Fitting a helical minibinder to a restriction enzyme domain

A patch of protein that mixes oily side chains with charged ones poses an awkward chemical problem: a binder has to cover the first without stranding the second away from water. The N-terminal domain-containing type I restriction enzyme R protein from Cytophagales offers such a patch, here approached by a 90-residue minibinder. All structures and shifts in binding below come from computation, and no experiment has checked them.

Target: MQHLELPEFDHQIKKQDDKLWIFDILRKKYIFLTPEEFVRQNLIHYLIQYHHYPKALIKVETGLKYDKRQKRSDIVVYDRAGQIFLIIECKAMHIKIGQDTLEQVSAYNHVLKAQYIMVTNGQHYLVYATDHESKKYQLLDQIPTFPTVIH

Starting binder: MSVLKFILIFVKITIKALYSEDLSEKELKKKIKKVFKLAVKMVKDVLKDDDIEIDEEDFEELIELVSDFDGKFSKEIKKILKEYKKKKKK

Backbone model:
């Protein structure tokens, strides 16, 4: 399990209907602010600014869970060929993450076929490379580099 | 940044947003109390993990922030810090 060194990012916060909302730079709208959403929005800024992921290829997708019991928002990064490069599940900063999290993410990745899967709480992360032929997962020691050039 | 720093930033940004609104003094106090209650819960949950390294300066900054509002929350955070220090001596 690796440590995540998030820097401070500026956020736009507003109050509406007795709730606080945080601006999502991908969807260009305000989203209900929770500790988990705060982690997600900080991670989006981090991927763009520090890992140089192309903003246009980063999406927030709702309802990816196969069992459909509850809607959850995930960060999904597409490659330039339109395939899923990385899926990130964000947890609130106070929630511990562990290896049992791999089983949860793998349950829906066999349908989505992402090259990498990641879970984070903004403090730590786990990231796995997937091999769809062998159906094995390899733990990585760093966030994957986004491919800069398609040959 | 540490997890306590991350919690502290979340608390500061939410309180700042609440102070910028047209809330009555009663409504503002009620909402800030909810934010601090959430902060105490988050700190308790973090400190259940023995592997977390925590910066005492971030604890003291959080204590200072809540002391200006309500001594009850300040006492609760100080208790949590004392328990964390006790664990670290092992």
């Amino acid at each position: 399990m690796q440590h995540l060194e998030l820097p401070e990012f500026d956020h736009q916060i507003k109050k509406q209907d007795d709730k606080l909302w945080i601006f999502d730079i991908l969807r260009k709208k305000y989203i209900f602010l929770t500790p988990e959403e705060f982690v997600r929005q900080n991670l989006i800024h981090y991927l763009i600014q520090y890992h140089h992921y192309p903003k246009a290829l980063i999406k927030v997708e709702t309802g990816l869970k196969y069992d459909k019991r509850q809607k959850r928002s995930d960060i999904v990064v597409y490659d330039r060929a339109g395939q899923i490069f990385l899926i990130i599940e964000c947890k609130a900063m106070h929630i511990k993450i562990g290896q049992d999290t791999l089983e949860q993410v793998s349950a829906y990745n066999h349908v989505l076929k992402a090259q990498y899967i990641m879970v984070t709480n903004g403090q730590h992360y786990l990231v796995y490379a997937t091999d769809h032929e062998s159906k094995k997962y390899q733990l990585l020691d760093q966030i994957p580099t986004f491919p800069t050039v398609i040959h | 940044m540490s997890v306590l720093k991350f919690i502290l930033i979340f608390v500061k940004i939410t309180i700042k947003a609440l102070y910028s609104e047209d809330l009555s003094e009663k409504e503002l106090k009620k909402k800030i109390k909810k934010v601090f209650k959430l902060a105490v819960k988050m700190v308790k949950d973090v400190l259940k993990d023995d592997d977390i390294e925590i910066d005492e300066e971030d604890f003291e900054e959080l204590i200072e922030l809540v002391s200006d509002f309500d001594g009850k929350f300040s006492k609760e955070i100080k208790k949590i810090l004392k328990e964390y220090k006790k664990k670290k001596k092992k």

The binder engages the target mainly through its first two helices and neighboring loops. Each mutant alters the binder and is compared with the working design, the best so far.

The first mutant has lysine in place of Phe10 and alanine in place of Leu23, and the modelled interface deteriorates sharply. Phe10, on the first helix, had rested against the target's Leu33, Thr34, Pro35 and Phe38, and the loop residue Leu23 against target Lys15. No reliable bound arrangement emerges. Putting a charge on that oily patch is a plausible cause, though the shortened leucine may contribute. The starting design stays.

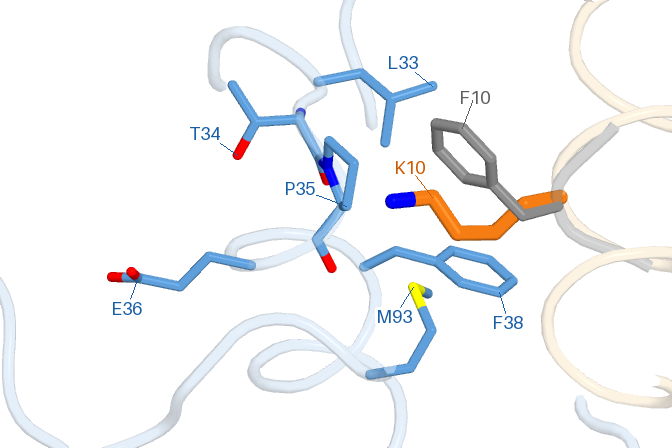
Lysine in place of Phe10, laid onto the earlier pose near target Leu33, Pro35 and Phe38, with the old side chain gray, the new one orange and target residues blue. Each close-up shows one of several predicted models, with close polar atoms joined by dashes; the text goes by what most predictions agree on, which may be fewer bonds.

Phenylalanine in place of Ile52 is computed to be favorable. The isoleucine, in a loop, had no lasting contact, whereas the ring reaches target His94 and Gln123, and the binder's Asp51 gains a salt bridge to target Lys96. Extra reach apparently brings this loop into play. This becomes the working design.

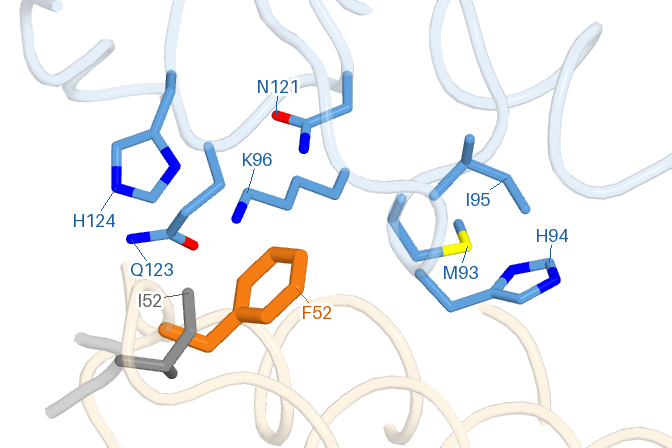
Phenylalanine in place of Ile52, near target His94, Lys96 and Gln123.

With threonine in place of Met42 and tryptophan in place of Phe52, the modelled interface deteriorates badly. Met42, on the second helix, had lain against target Pro35 and His94, beside Phe52's contact, and now the complex cannot be placed with confidence. Threonine may be too short or tryptophan too bulky; both are dropped.

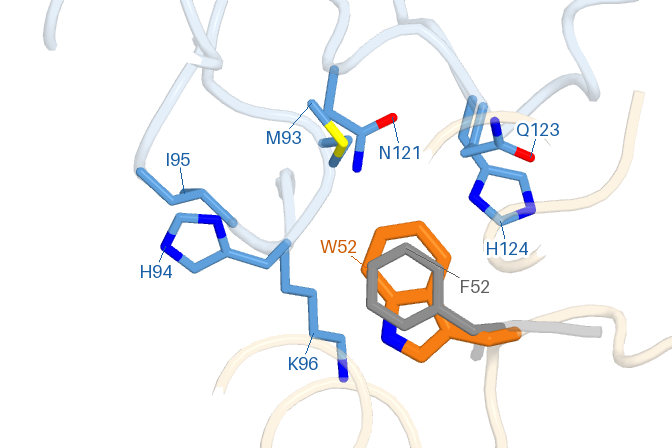
Tryptophan in place of Phe52, near target His94, Ile95 and Gln123.

Methionine in place of Phe6, with arginine in place of Ile9, improves the modelled interface. On the first helix, methionine keeps most of the ring's neighbors, including target Leu6, Phe38 and Met93, while trading Asn42 for Gln123. Arginine retains isoleucine's contacts with target Glu8 and Phe38 and adds hydrogen bonds to the backbone of Leu6 and Pro7. Those bonds could explain the gain, although neither replacement is tested alone. Both are kept.

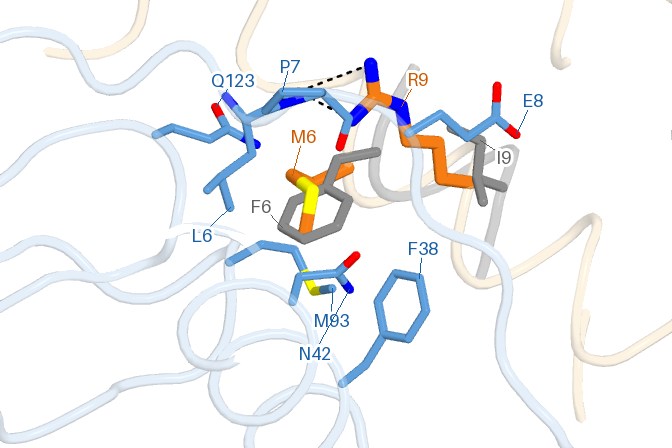
Methionine in place of Phe6 and arginine in place of Ile9, near target Leu6, Pro7, Glu8 and Phe38.

Next come asparagine in place of Thr14 and aspartate in place of Lys31, a pair computed to be favorable. Asparagine touches target Leu20 just as threonine did. The charge reversal on the second helix swaps a salt bridge with target Asp18 for one with Lys15, while leaving like charges close together at Asp18. The contacts do not settle why this is better, but both replacements carry forward.

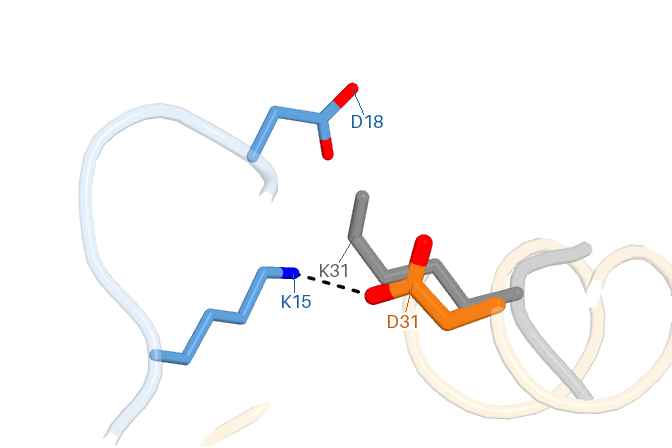
Aspartate in place of Lys31, near target Lys15 and Asp18.

Lysine in place of Arg9 and methionine in place of Leu18 prove strongly unfavorable in the calculation. Methionine still meets target Leu20. Lysine forms a salt bridge with target Glu8, but its backbone hydrogen bond goes to Phe9 instead of Leu6, and the binder's Asp49 and Phe52 lose their hold on target Lys96. Arginine's broad, hydrogen-bonding tip may matter more than charge alone. Neither replacement is kept.

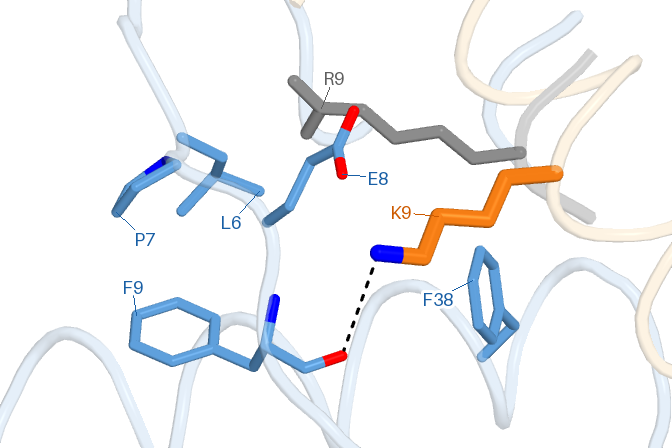
Lysine in place of Arg9, near target Leu6, Glu8 and Phe9.

Threonine in place of Ser2 leaves the modelled interface about as good as before. Either loop residue only grazes target Gln123, and a new salt bridge from the binder's Lys30 to target Asp18 brings no evident benefit. Serine stays.

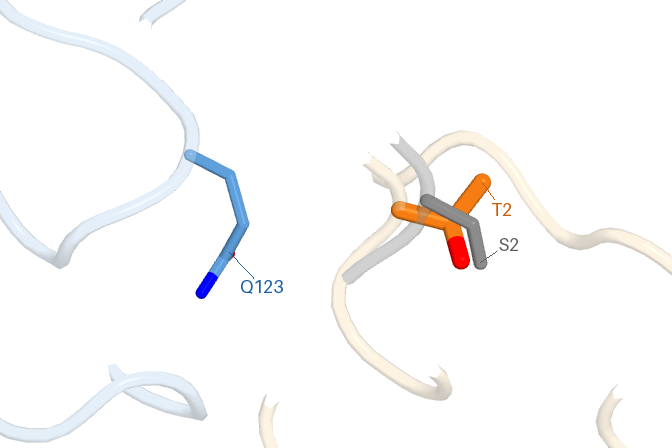
Threonine in place of Ser2, near target Gln123.

Given glutamine in place of Met6 and alanine in place of Ile13, the modelled interface improves. Glutamine gives up target Leu6 and Phe38, lies against Met93 and Gly122, and hydrogen-bonds to Gln123 and the backbone of Asn121. Alanine, further along the first helix, keeps target Phe38 but loses His11 and Ile13. Well-placed polar bonds may outweigh the lost oily contact, or the smaller residue may ease the fit. The working design takes both.

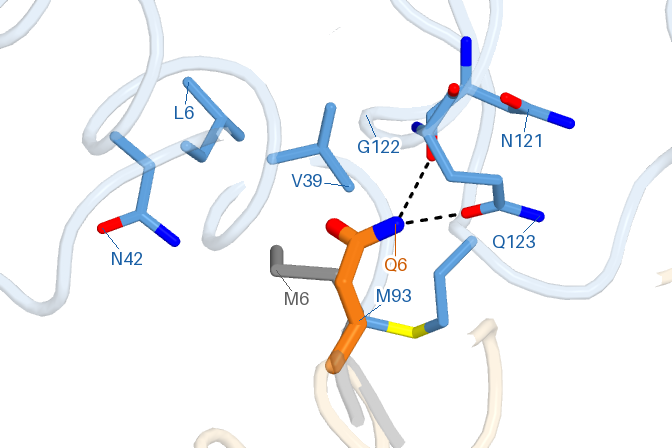
Glutamine in place of Met6, near target Met93, Asn121, Gly122 and Gln123.

Valine in place of Phe10, together with leucine in place of Glu53, is computed to be highly unfavorable. No dependable complex results. The loop glutamate had merely brushed target His3 and His124, so suspicion falls on the lost ring: valine is oily but probably too small to span target Leu33, Pro35, Phe38 and Met93. Both are discarded.

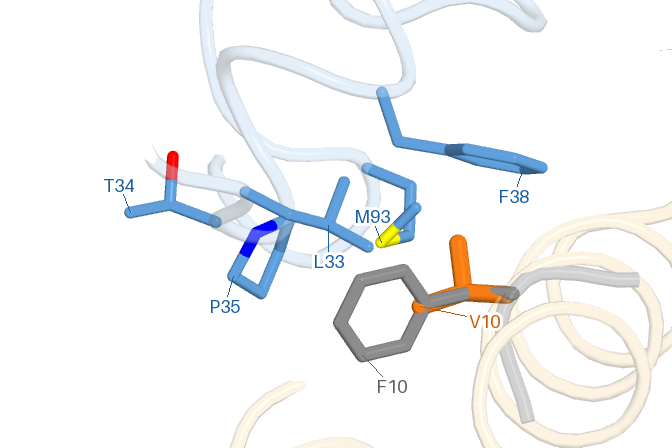
Valine in place of Phe10, laid onto the earlier pose near target Leu33, Pro35, Phe38 and Met93.

With leucine in place of Ile77, the modelled interface improves. Neither side chain, on the fourth helix, makes sustained contact with the target, so contacts offer no explanation. Better packing within the binder is one possibility. Leucine is retained.

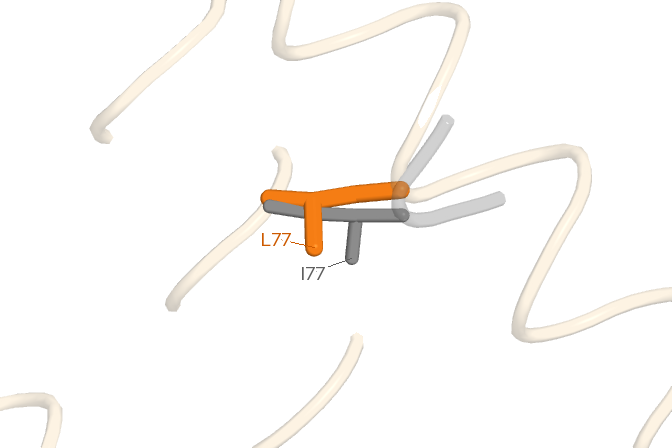
Leucine in place of Ile77, with no target residue close enough to draw.

Glutamate in place of Arg9 and tyrosine in place of Ala17 make the modelled interface deteriorate severely, leaving no trustworthy pose. Glutamate cannot donate arginine's hydrogen bond to the backbone of target Leu6 and may repel Glu8. Tyrosine may crowd the spot where the first helix's Ala17 met target Ile13. The working design stands.

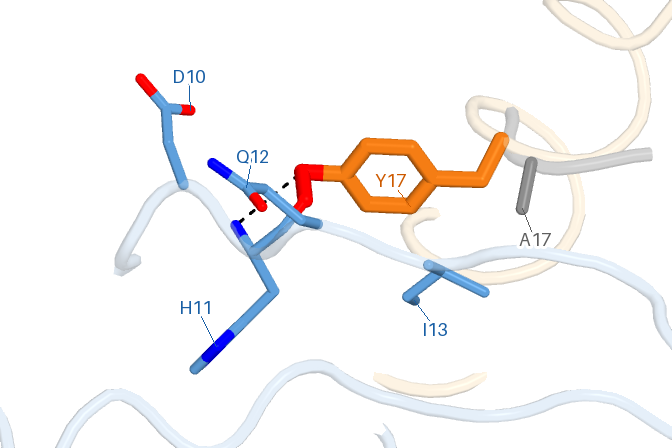
Tyrosine in place of Ala17, near target His11, Gln12 and Ile13.

Phenylalanine in place of both Ile7 and Ala17 is computed to be very unfavorable. Contacts actually grow: Phe7 reaches target Met93 and His94 where isoleucine skimmed Met93, and Phe17 extends beyond target Ile13 to Lys14, Lys15 and Leu20. However, the binder's Glu21 loses its hold on target Lys15, backbone hydrogen bond included, suggesting that the added bulk displaces a useful neighbor. Neither ring is kept.

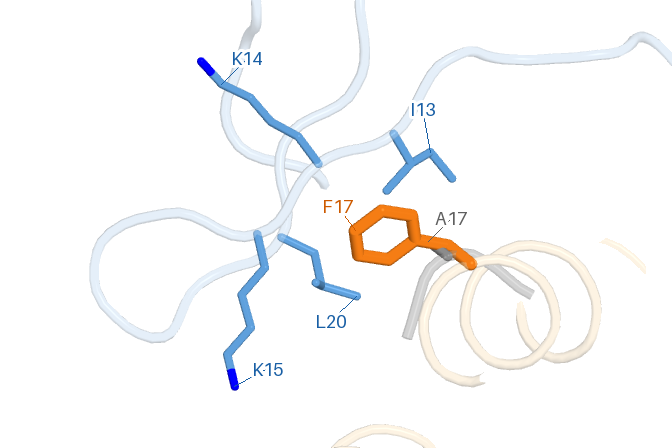
Phenylalanine in place of Ala17, near target Ile13, Lys14, Lys15 and Leu20.

Serine in place of Asp51 is computed to be roughly neutral. The loop's salt bridge to target Lys96 fades to a glancing touch, perhaps tolerated because the binder's Asp49 also pairs with that lysine. Aspartate remains.

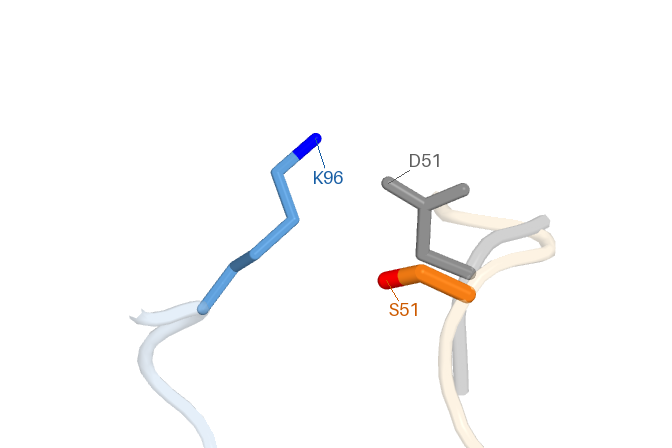
Serine in place of Asp51, near target Lys96.

With tyrosine in place of Ala13 and arginine in place of Ala17, the modelled interface deteriorates drastically. The alanines had sat against target Phe38 and Ile13 respectively, and the mutant finds no convincing pose. This stretch of helix seems short of room, so both alanines stay.

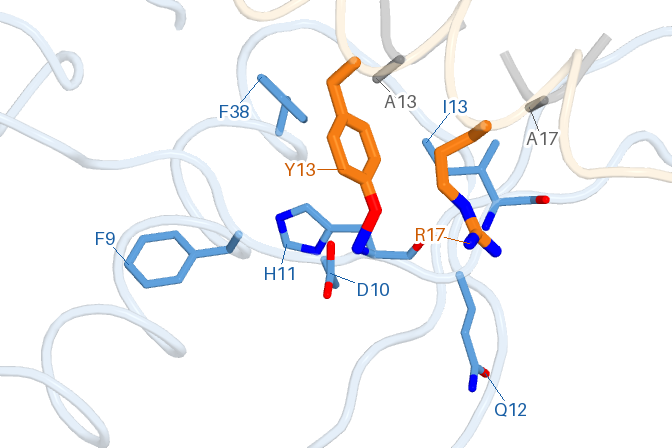
Tyrosine in place of Ala13 and arginine in place of Ala17, near target His11, Ile13 and Phe38.

Histidine in place of Lys16, paired with threonine in place of Asp31, is markedly unfavorable in the model. Position 16, on the first helix, makes no persistent contact either way. Threonine forfeits the salt bridge to target Lys15, and the binder's Lys34 loses its bridge to target Asp18. Disrupting this charge network is the likelier cause, though it is not isolated. Both are rejected.

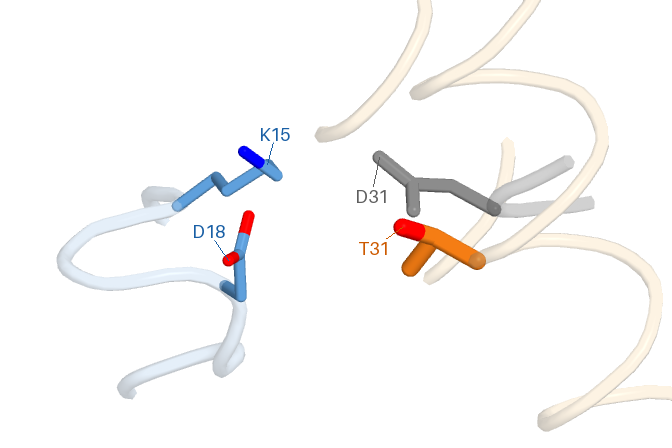
Threonine in place of Asp31, near target Lys15 and Asp18.

The best design overall carries Gln6, Arg9, Ala13, Asn14, Asp31, Phe52 and Leu77. Its confidently modelled interface is computed to be far more favorable than the starting one.

Final binder: MSVLKQILRFVKANIKALYSEDLSEKELKKDIKKVFKLAVKMVKDVLKDDDFEIDEEDFEELIELVSDFDGKFSKELKKILKEYKKKKKK

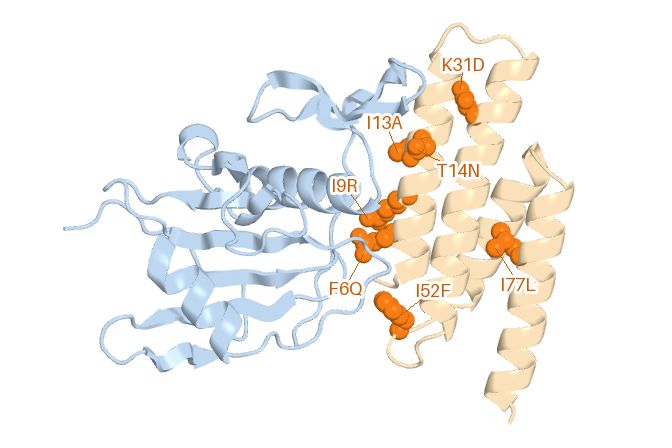
The whole final complex, with the target pale blue, the binder pale orange and side chains that differ from the start as orange spheres.

For this target, the predictions favor an oily center edged with polar partners. The binder's Phe10 covers the patch around target Pro35 and Phe38, with Met42 alongside and Phe52 against His94 and Lys96. Glutamine at binder position 6 and arginine at 9 supply hydrogen bonds to the target backbone. The binder's Asp31, Lys34 and Asp49 pair with target Lys15, Asp18 and Lys96 respectively, and positions 13 and 17 do well as alanine.

The predictions argue against a charged or small residue at 10, lysine or glutamate at 9, large side chains at 17, tyrosine at 13, threonine at 31 or 42, and tryptophan at 52. Each of these warnings comes from paired replacements, so the blame on any one position remains an inference.